Designing a nanobody against a Myxococcales arsenate reductase family protein

Target, an arsenate reductase family protein from a Myxococcales bacterium: MITLYGIPNCGSVKKAKDWLKDKGIDFQEVNWKKRPITRSEMSRFVEVKGLDVILNRRGMTWRKLGLKDQNLSPGELLDQLLEHQGLMKRPVIDKGGALIVGYDADAYEDFF

Starting binder, a nanobody of 112 residues: EVQLVESGGGLVQAGGSLRLSCVASGIILEFDELAWYRQPPGNERDWVATIYGEDTLYADSVKGRFTVSRDNAKNTLYLQMNSLEPEDTATYYCWDNDFDIWGQGTLVTVSS

Residues are numbered sequentially along each chain, without an antibody numbering scheme. The target site combined helical residues (Gly11, Ser12, Lys15, Met60, Arg63, Lys64) with loop residues (including Asn9, Cys10, Asn56, Arg58, Gly59, Lys89, Arg90 and Tyr103), making a surface rich in positive charge. The binder met it with all three complementarity-determining loops, CDR1 to CDR3, and with framework residues Tyr37 and Trp47.

All structures and binding effects here were computed, and experiments would be needed to confirm them. Each variant was compared with its parent, the best design up to that point.

Variant 1. D55E lengthened the binder's Asp55 in CDR2, which lay against target Met60 and formed a salt bridge with Lys64. Predicted affinity was essentially unchanged, and the parent stayed. Glu55 kept the same partners, suggesting that the flexible lysine could pair with an acid of either length.

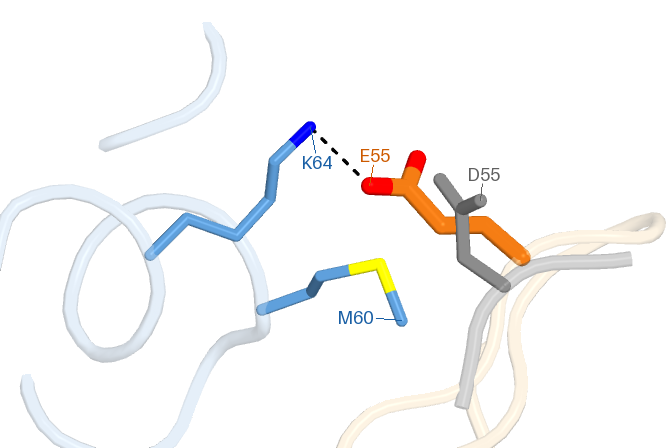
D55E beside target Met60 and Lys64, with the old side chain in gray, the new one in orange and target residues in blue. These views use one predicted model apiece and draw its polar contacts as dashes; the description keeps to bonds found in a majority of the models.

Variant 2. D55W+D98Y exchanged two binder acids for aromatics. Asp55 had paired with target Lys64, while Asp98 in CDR3 had touched Cys10, made a backbone hydrogen bond to Ser12 and formed a salt bridge with Arg90. The combination ranked far lower and was dropped. No reliable binding arrangement emerged. Lost charge pairing and added bulk were both plausible causes, but neither replacement could be blamed individually.

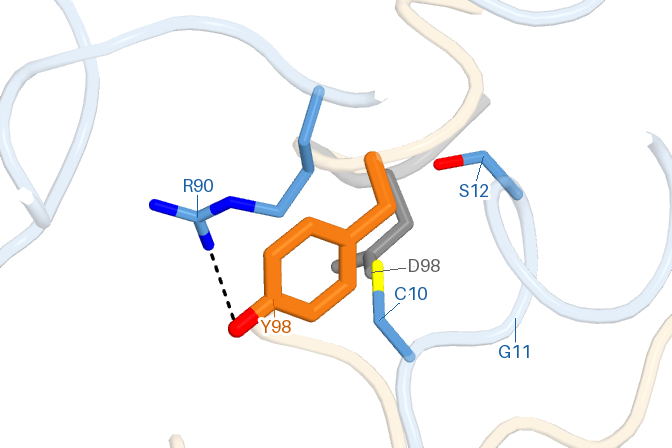
D98Y with target Cys10, Gly11, Ser12 and Arg90.

Variant 3. N97H put an imidazole ring in place of the CDR3 residue Asn97, which hydrogen-bonded to target Asn56. This was expected to hurt badly, so the parent remained. The complex could not be modelled with confidence; perhaps the ring was too large for a position occupied by a compact polar group.

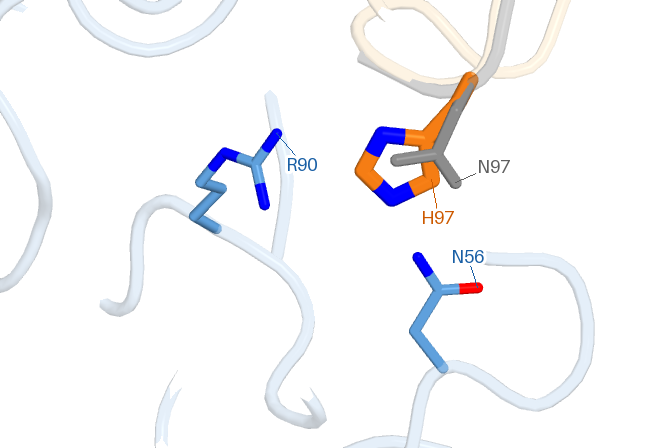
N97H near target Asn56 and Arg90.

Variant 4. D32Y replaced the binder's Asp32 in CDR1, a hydrogen-bond partner of the target's Gly11 backbone. The variant came out far behind in the prediction and was discarded. Its placement on the target was uncertain. A carboxylate is a good acceptor for a backbone NH, and a bulky, neutral tyrosine probably could not take over that role.

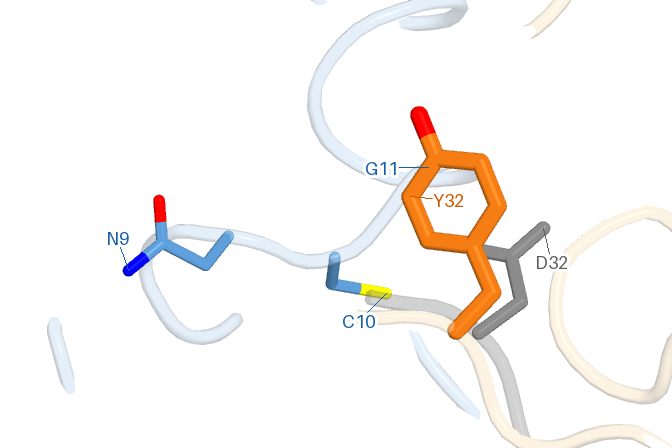
D32Y alongside target Asn9, Cys10 and Gly11.

Variant 5. F31D introduced an acid in CDR1, where Phe31 rested against target Asn9. It ranked about level with the parent, which was retained. Asp31 still touched Asn9 and added a salt bridge to Lys14. Meanwhile, the binder's Asp98 traded its contacts with Cys10 and Ser12 for a hydrogen bond to the Gly11 backbone, so gains and losses may have cancelled.

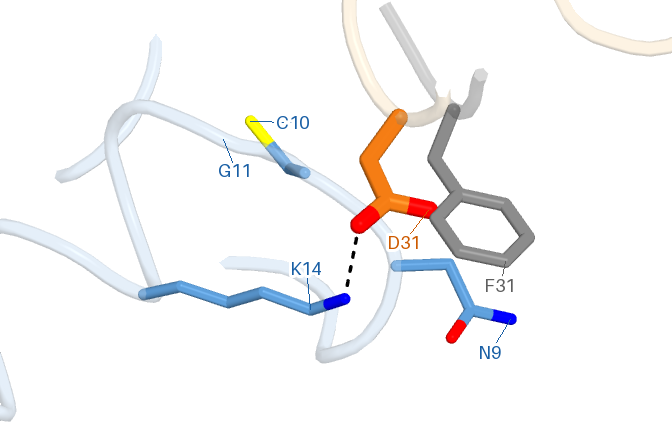
F31D with target Asn9, Cys10, Gly11 and Lys14.

Variant 6. I51V trimmed a carbon from Ile51 in CDR2, a residue that only grazed target Met60. Predicted affinity was lower, and the replacement was not kept. Val51 was equally peripheral, and binder Asp98 even gained a hydrogen bond to the Gly11 backbone. The contacts did not explain the decline, though isoleucine may have supported the loop from within.

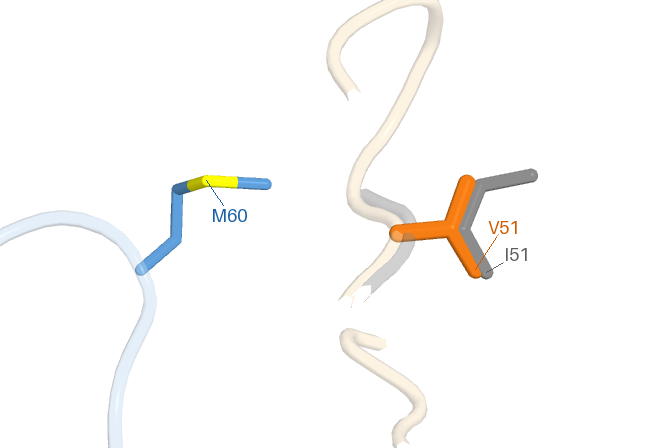
I51V near target Met60.

Variant 7. D98T changed only the binder's Asp98, the neighbor of target Cys10 and Ser12 and the salt-bridge partner of Arg90. It was expected to reduce affinity sharply and was set aside. No dependable model of the complex resulted. Because threonine is close to aspartate in size, the missing negative charge was a likelier cause than bulk, although branching could also have mattered.

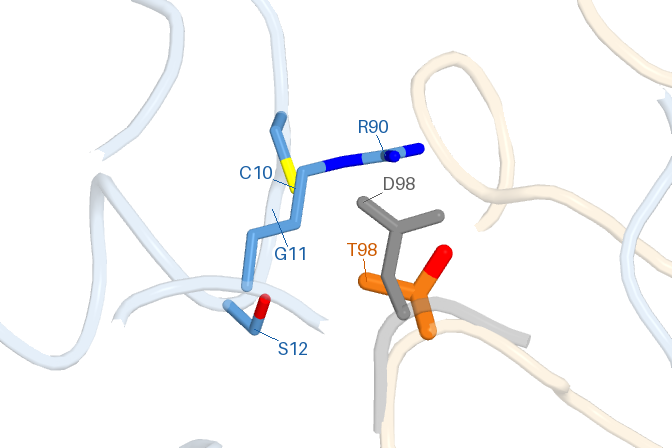
D98T beside target Cys10, Gly11, Ser12 and Arg90.

Variant 8. D100E extended Asp100 in CDR3, which formed a salt bridge with target Arg58. This variant came out ahead in the prediction and became the parent. Glu100 switched partners, lying against Lys89 and pairing with its charge. Elsewhere, binder Asn97 settled against Arg58, and Glu33 gave up some contact with Met60 while gaining a salt bridge to Arg90. The extra reach apparently allowed a better arrangement of charges.

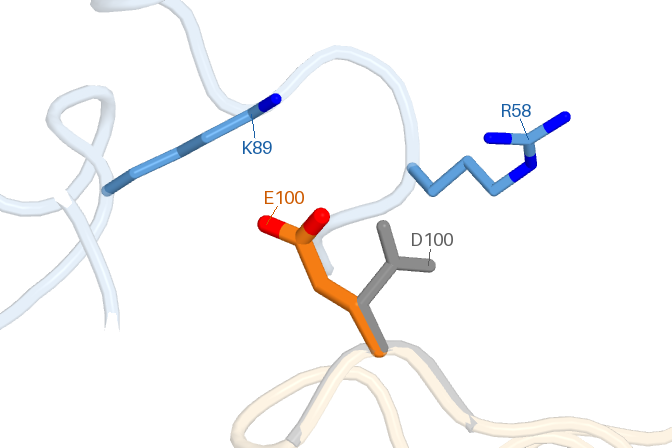
D100E with target Arg58 and Lys89.

Variant 9. L57Y enlarged Leu57 in CDR2, which nestled against target Met60, Arg63 and Lys64. The variant ranked lower and went no further. Tyr57 hydrogen-bonded to Lys64 but no longer touched Arg63. Despite some new packing elsewhere, the binder lost the salt bridges from Asp55 to Lys64 and from Glu33 to Arg90, and Tyr52 left Met60. The ring seemed to disturb more than it supplied.

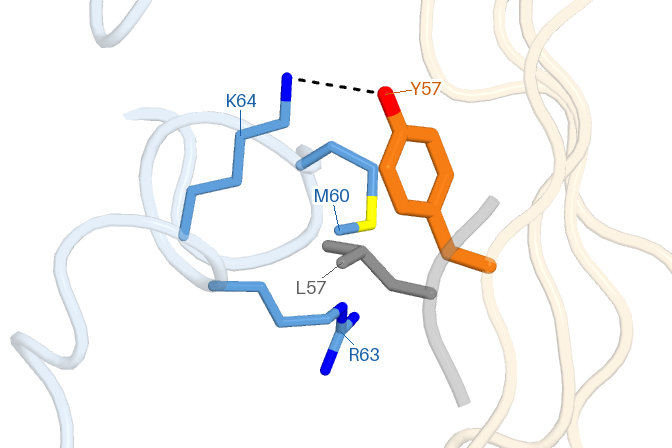
L57Y alongside target Met60, Arg63 and Lys64.

Variant 10. N97S shortened the binder's Asn97, which by then both hydrogen-bonded to target Asn56 and touched Arg58. The replacement was expected to enhance affinity and was carried forward with D100E. Ser97 preserved the hydrogen bond, while binder Trp102 took up contact with Arg58. Together with the histidine result, this suggested that the position suited small polar side chains.

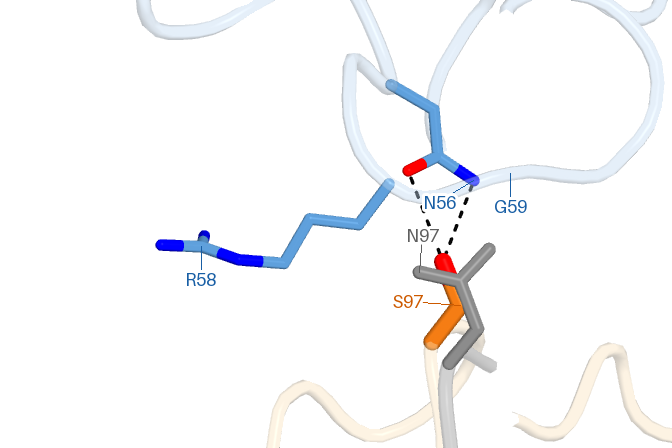
N97S near target Asn56, Arg58 and Gly59.

Variant 11. T50R placed a long, positive side chain in CDR2, where Thr50 sat against target Met60. Predicted affinity was much lower, leaving the parent in place. The modelling found no convincing bound position. Arginine may have crowded the methionine and been repelled by the target's nearby Arg63 and Lys64.

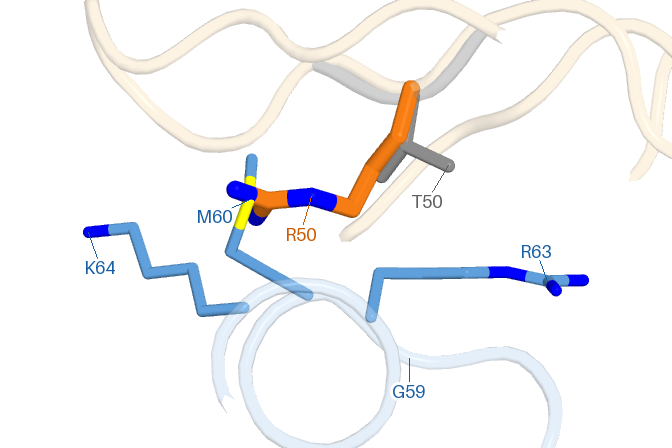
T50R laid onto the earlier design's pose, with target Gly59, Met60, Arg63 and Lys64.

Variant 12. Y52F removed the hydroxyl from Tyr52, another CDR2 residue touching target Met60. The prediction showed little difference, and tyrosine stayed. Phe52 maintained the methionine contact, implying that the hydroxyl contributed little in this parent.

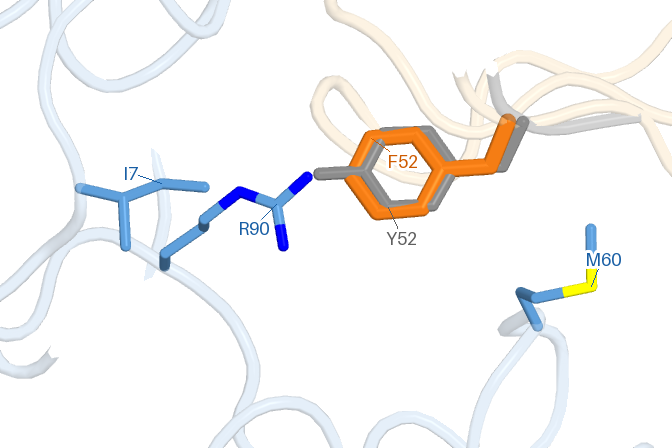
Y52F with target Ile7, Met60 and Arg90.

Variant 13. F31V substituted a small, branched side chain for the binder's Phe31, next to target Asn9. It came out behind in the prediction and was not adopted. Val31 touched Cys10 as well as Asn9, so the contacts alone did not account for the result. Possibly valine lost the ring's broad surface without the compensating salt bridge that aspartate had offered.

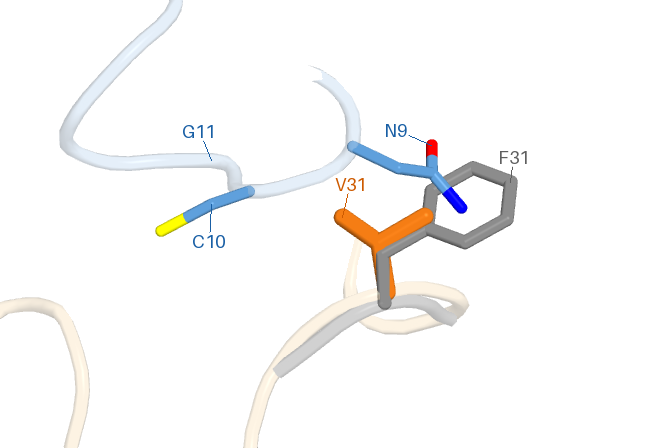
F31V beside target Asn9, Cys10 and Gly11.

Variant 14. D98E lengthened the binder's Asp98, which contacted target Cys10, Ser12 and Arg90. The ranking hardly moved, and the parent was kept. Glu98 still touched Cys10, hydrogen-bonded to Ser12 and paired with Arg90. Binder Tyr52 gained a hydrogen bond to Arg90, while Trp102 left Arg58. Set against the threonine variant, this pointed to charge mattering more than exact length.

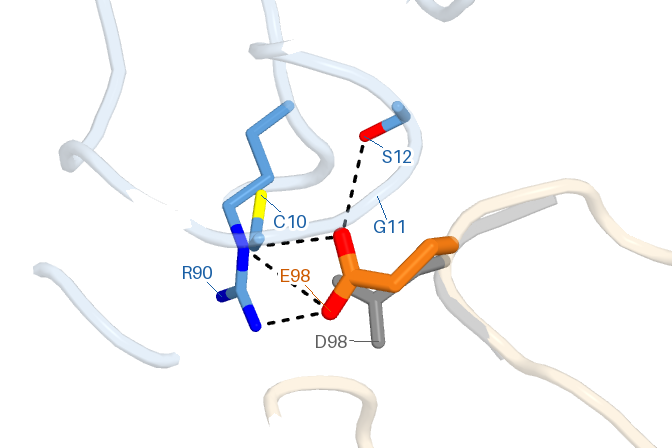
D98E with target Cys10, Gly11, Ser12 and Arg90.

Variant 15. Y52I exchanged the binder's Tyr52 ring, which lay on target Met60, for a branched aliphatic group. The variant ranked much lower and was abandoned. Ile52 still reached Met60, and binder Glu33 gained contact with Gly59 and Met60, but Asp55 lost its packing against Lys64. Since phenylalanine had been tolerated, a flat aromatic face, a common partner for methionine sulfur, was probably the feature that counted.

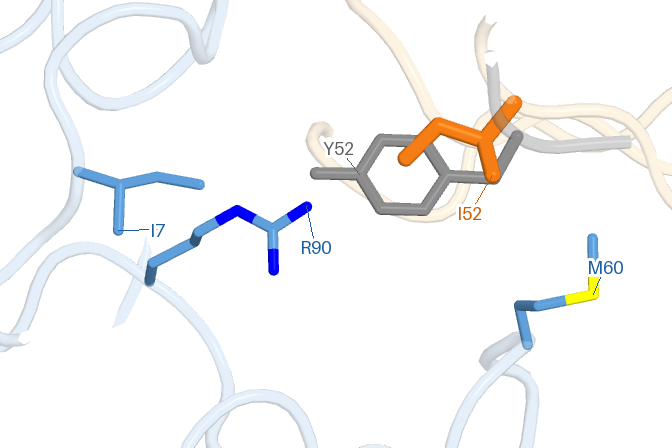
Y52I near target Ile7, Met60 and Arg90.

Variant 16. F99T shrank Phe99 in CDR3, whose ring covered target Gly11, Ser12, Lys15 and Tyr103. A large drop in affinity was predicted, and phenylalanine was retained. Thr99 merely brushed Lys15. The binder also lost the Gly26 backbone hydrogen bond to Lys15 and the Asp98 contact with Cys10. New interactions, including a salt bridge from Asp32 to Lys15, apparently could not replace a ring filling this patch.

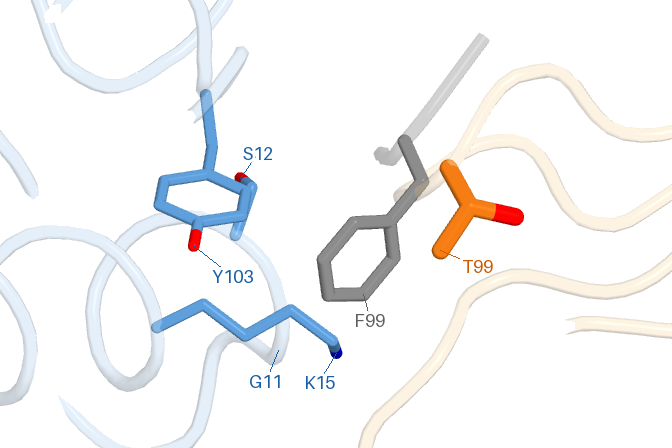
F99T alongside target Gly11, Ser12, Lys15 and Tyr103.

Variant 17. D32E added a methylene to the binder's Asp32, which hydrogen-bonded to the backbone of target Gly11. This was expected to help, and it joined D100E and N97S in the parent. Glu32 kept the hydrogen bond. Binder Glu33 gained contact with Gly59 and Met60, and Tyr52 hydrogen-bonded to Arg90, although Trp102 left Arg58. Unlike tyrosine, glutamate preserved the carboxylate, and its length may have let neighboring residues settle more favorably.

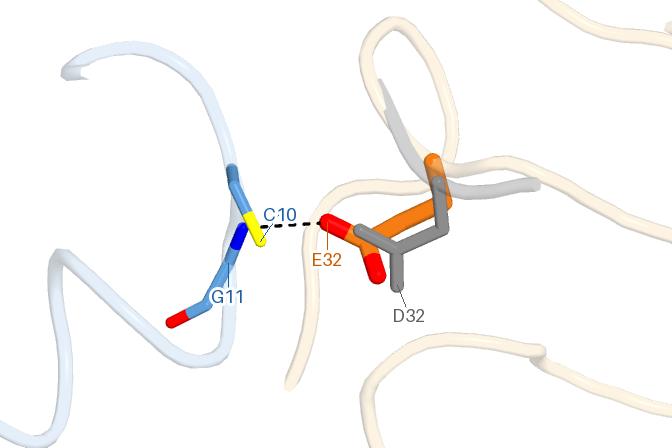
D32E with target Cys10 and Gly11.

Variant 18. E33Q+S97N neutralized Glu33 in CDR1 and restored asparagine at binder position 97. Glu33 had touched target Gly59 and Met60 and hydrogen-bonded to the Met60 backbone; Ser97 had hydrogen-bonded to Asn56. Predicted affinity was higher, and both replacements were kept. Gln33 retained the hydrogen bond but lost the packing. Asn97 held Asn56, touched Arg58 and added a hydrogen bond to the Arg58 backbone. Neither replacement could be credited alone, and serine's earlier advantage may have depended on its surroundings.

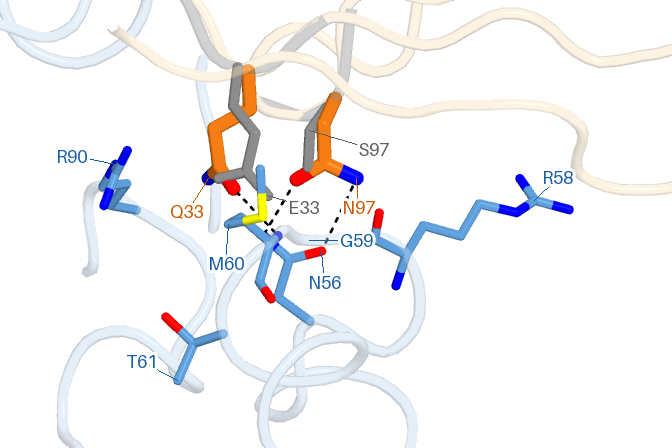
E33Q+S97N with target Asn56, Arg58, Gly59, Met60, Thr61 and Arg90.

This last variant was the best overall. It differed from the start by D32E+E33Q+D100E, had a confidently modelled interface and ranked far higher than the starting nanobody in the prediction.

Final sequence: EVQLVESGGGLVQAGGSLRLSCVASGIILEFEQLAWYRQPPGNERDWVATIYGEDTLYADSVKGRFTVSRDNAKNTLYLQMNSLEPEDTATYYCWDNDFEIWGQGTLVTVSS

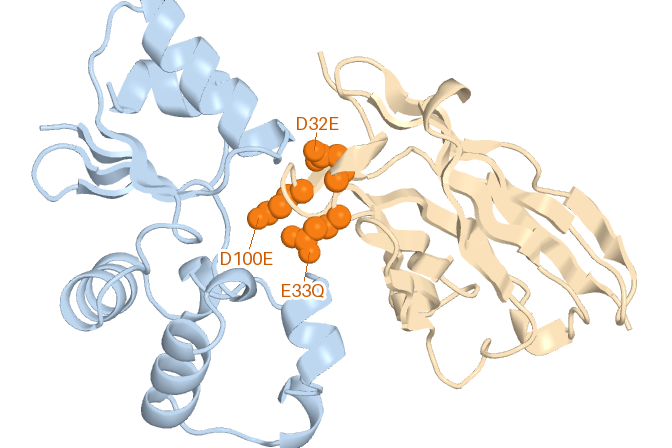
The whole final complex, with the target in pale blue, the binder in pale orange and side chains that differ from the start as orange spheres.

For this target, the predictions favored well-placed acids on the binder: either aspartate or glutamate at 55 for target Lys64 and at 98 for Arg90, and glutamate at 100 for Lys89 and at 32 for the Gly11 backbone. They favored aromatic rings at 99, over the patch around Ser12 and Tyr103, and at 52, against Met60, with Thr50 and Leu57 completing the packing around that methionine. Binder position 97 suited serine or asparagine facing target Asn56, and the best design combined Asn97 with Gln33 at the Met60 backbone. Binder Tyr37 and Trp47 against Arg63, and Trp95 against Arg58, were present at both start and finish but were never varied.

The predictions argued against rings at binder positions 32, 57 and 97, arginine at 50, loss of the acid at 98, valine at 31 or 51, and small or branched substitutes for the aromatics at 52 and 99. Overall, they favored modest adjustments of polar side chains that left the aromatic contacts intact.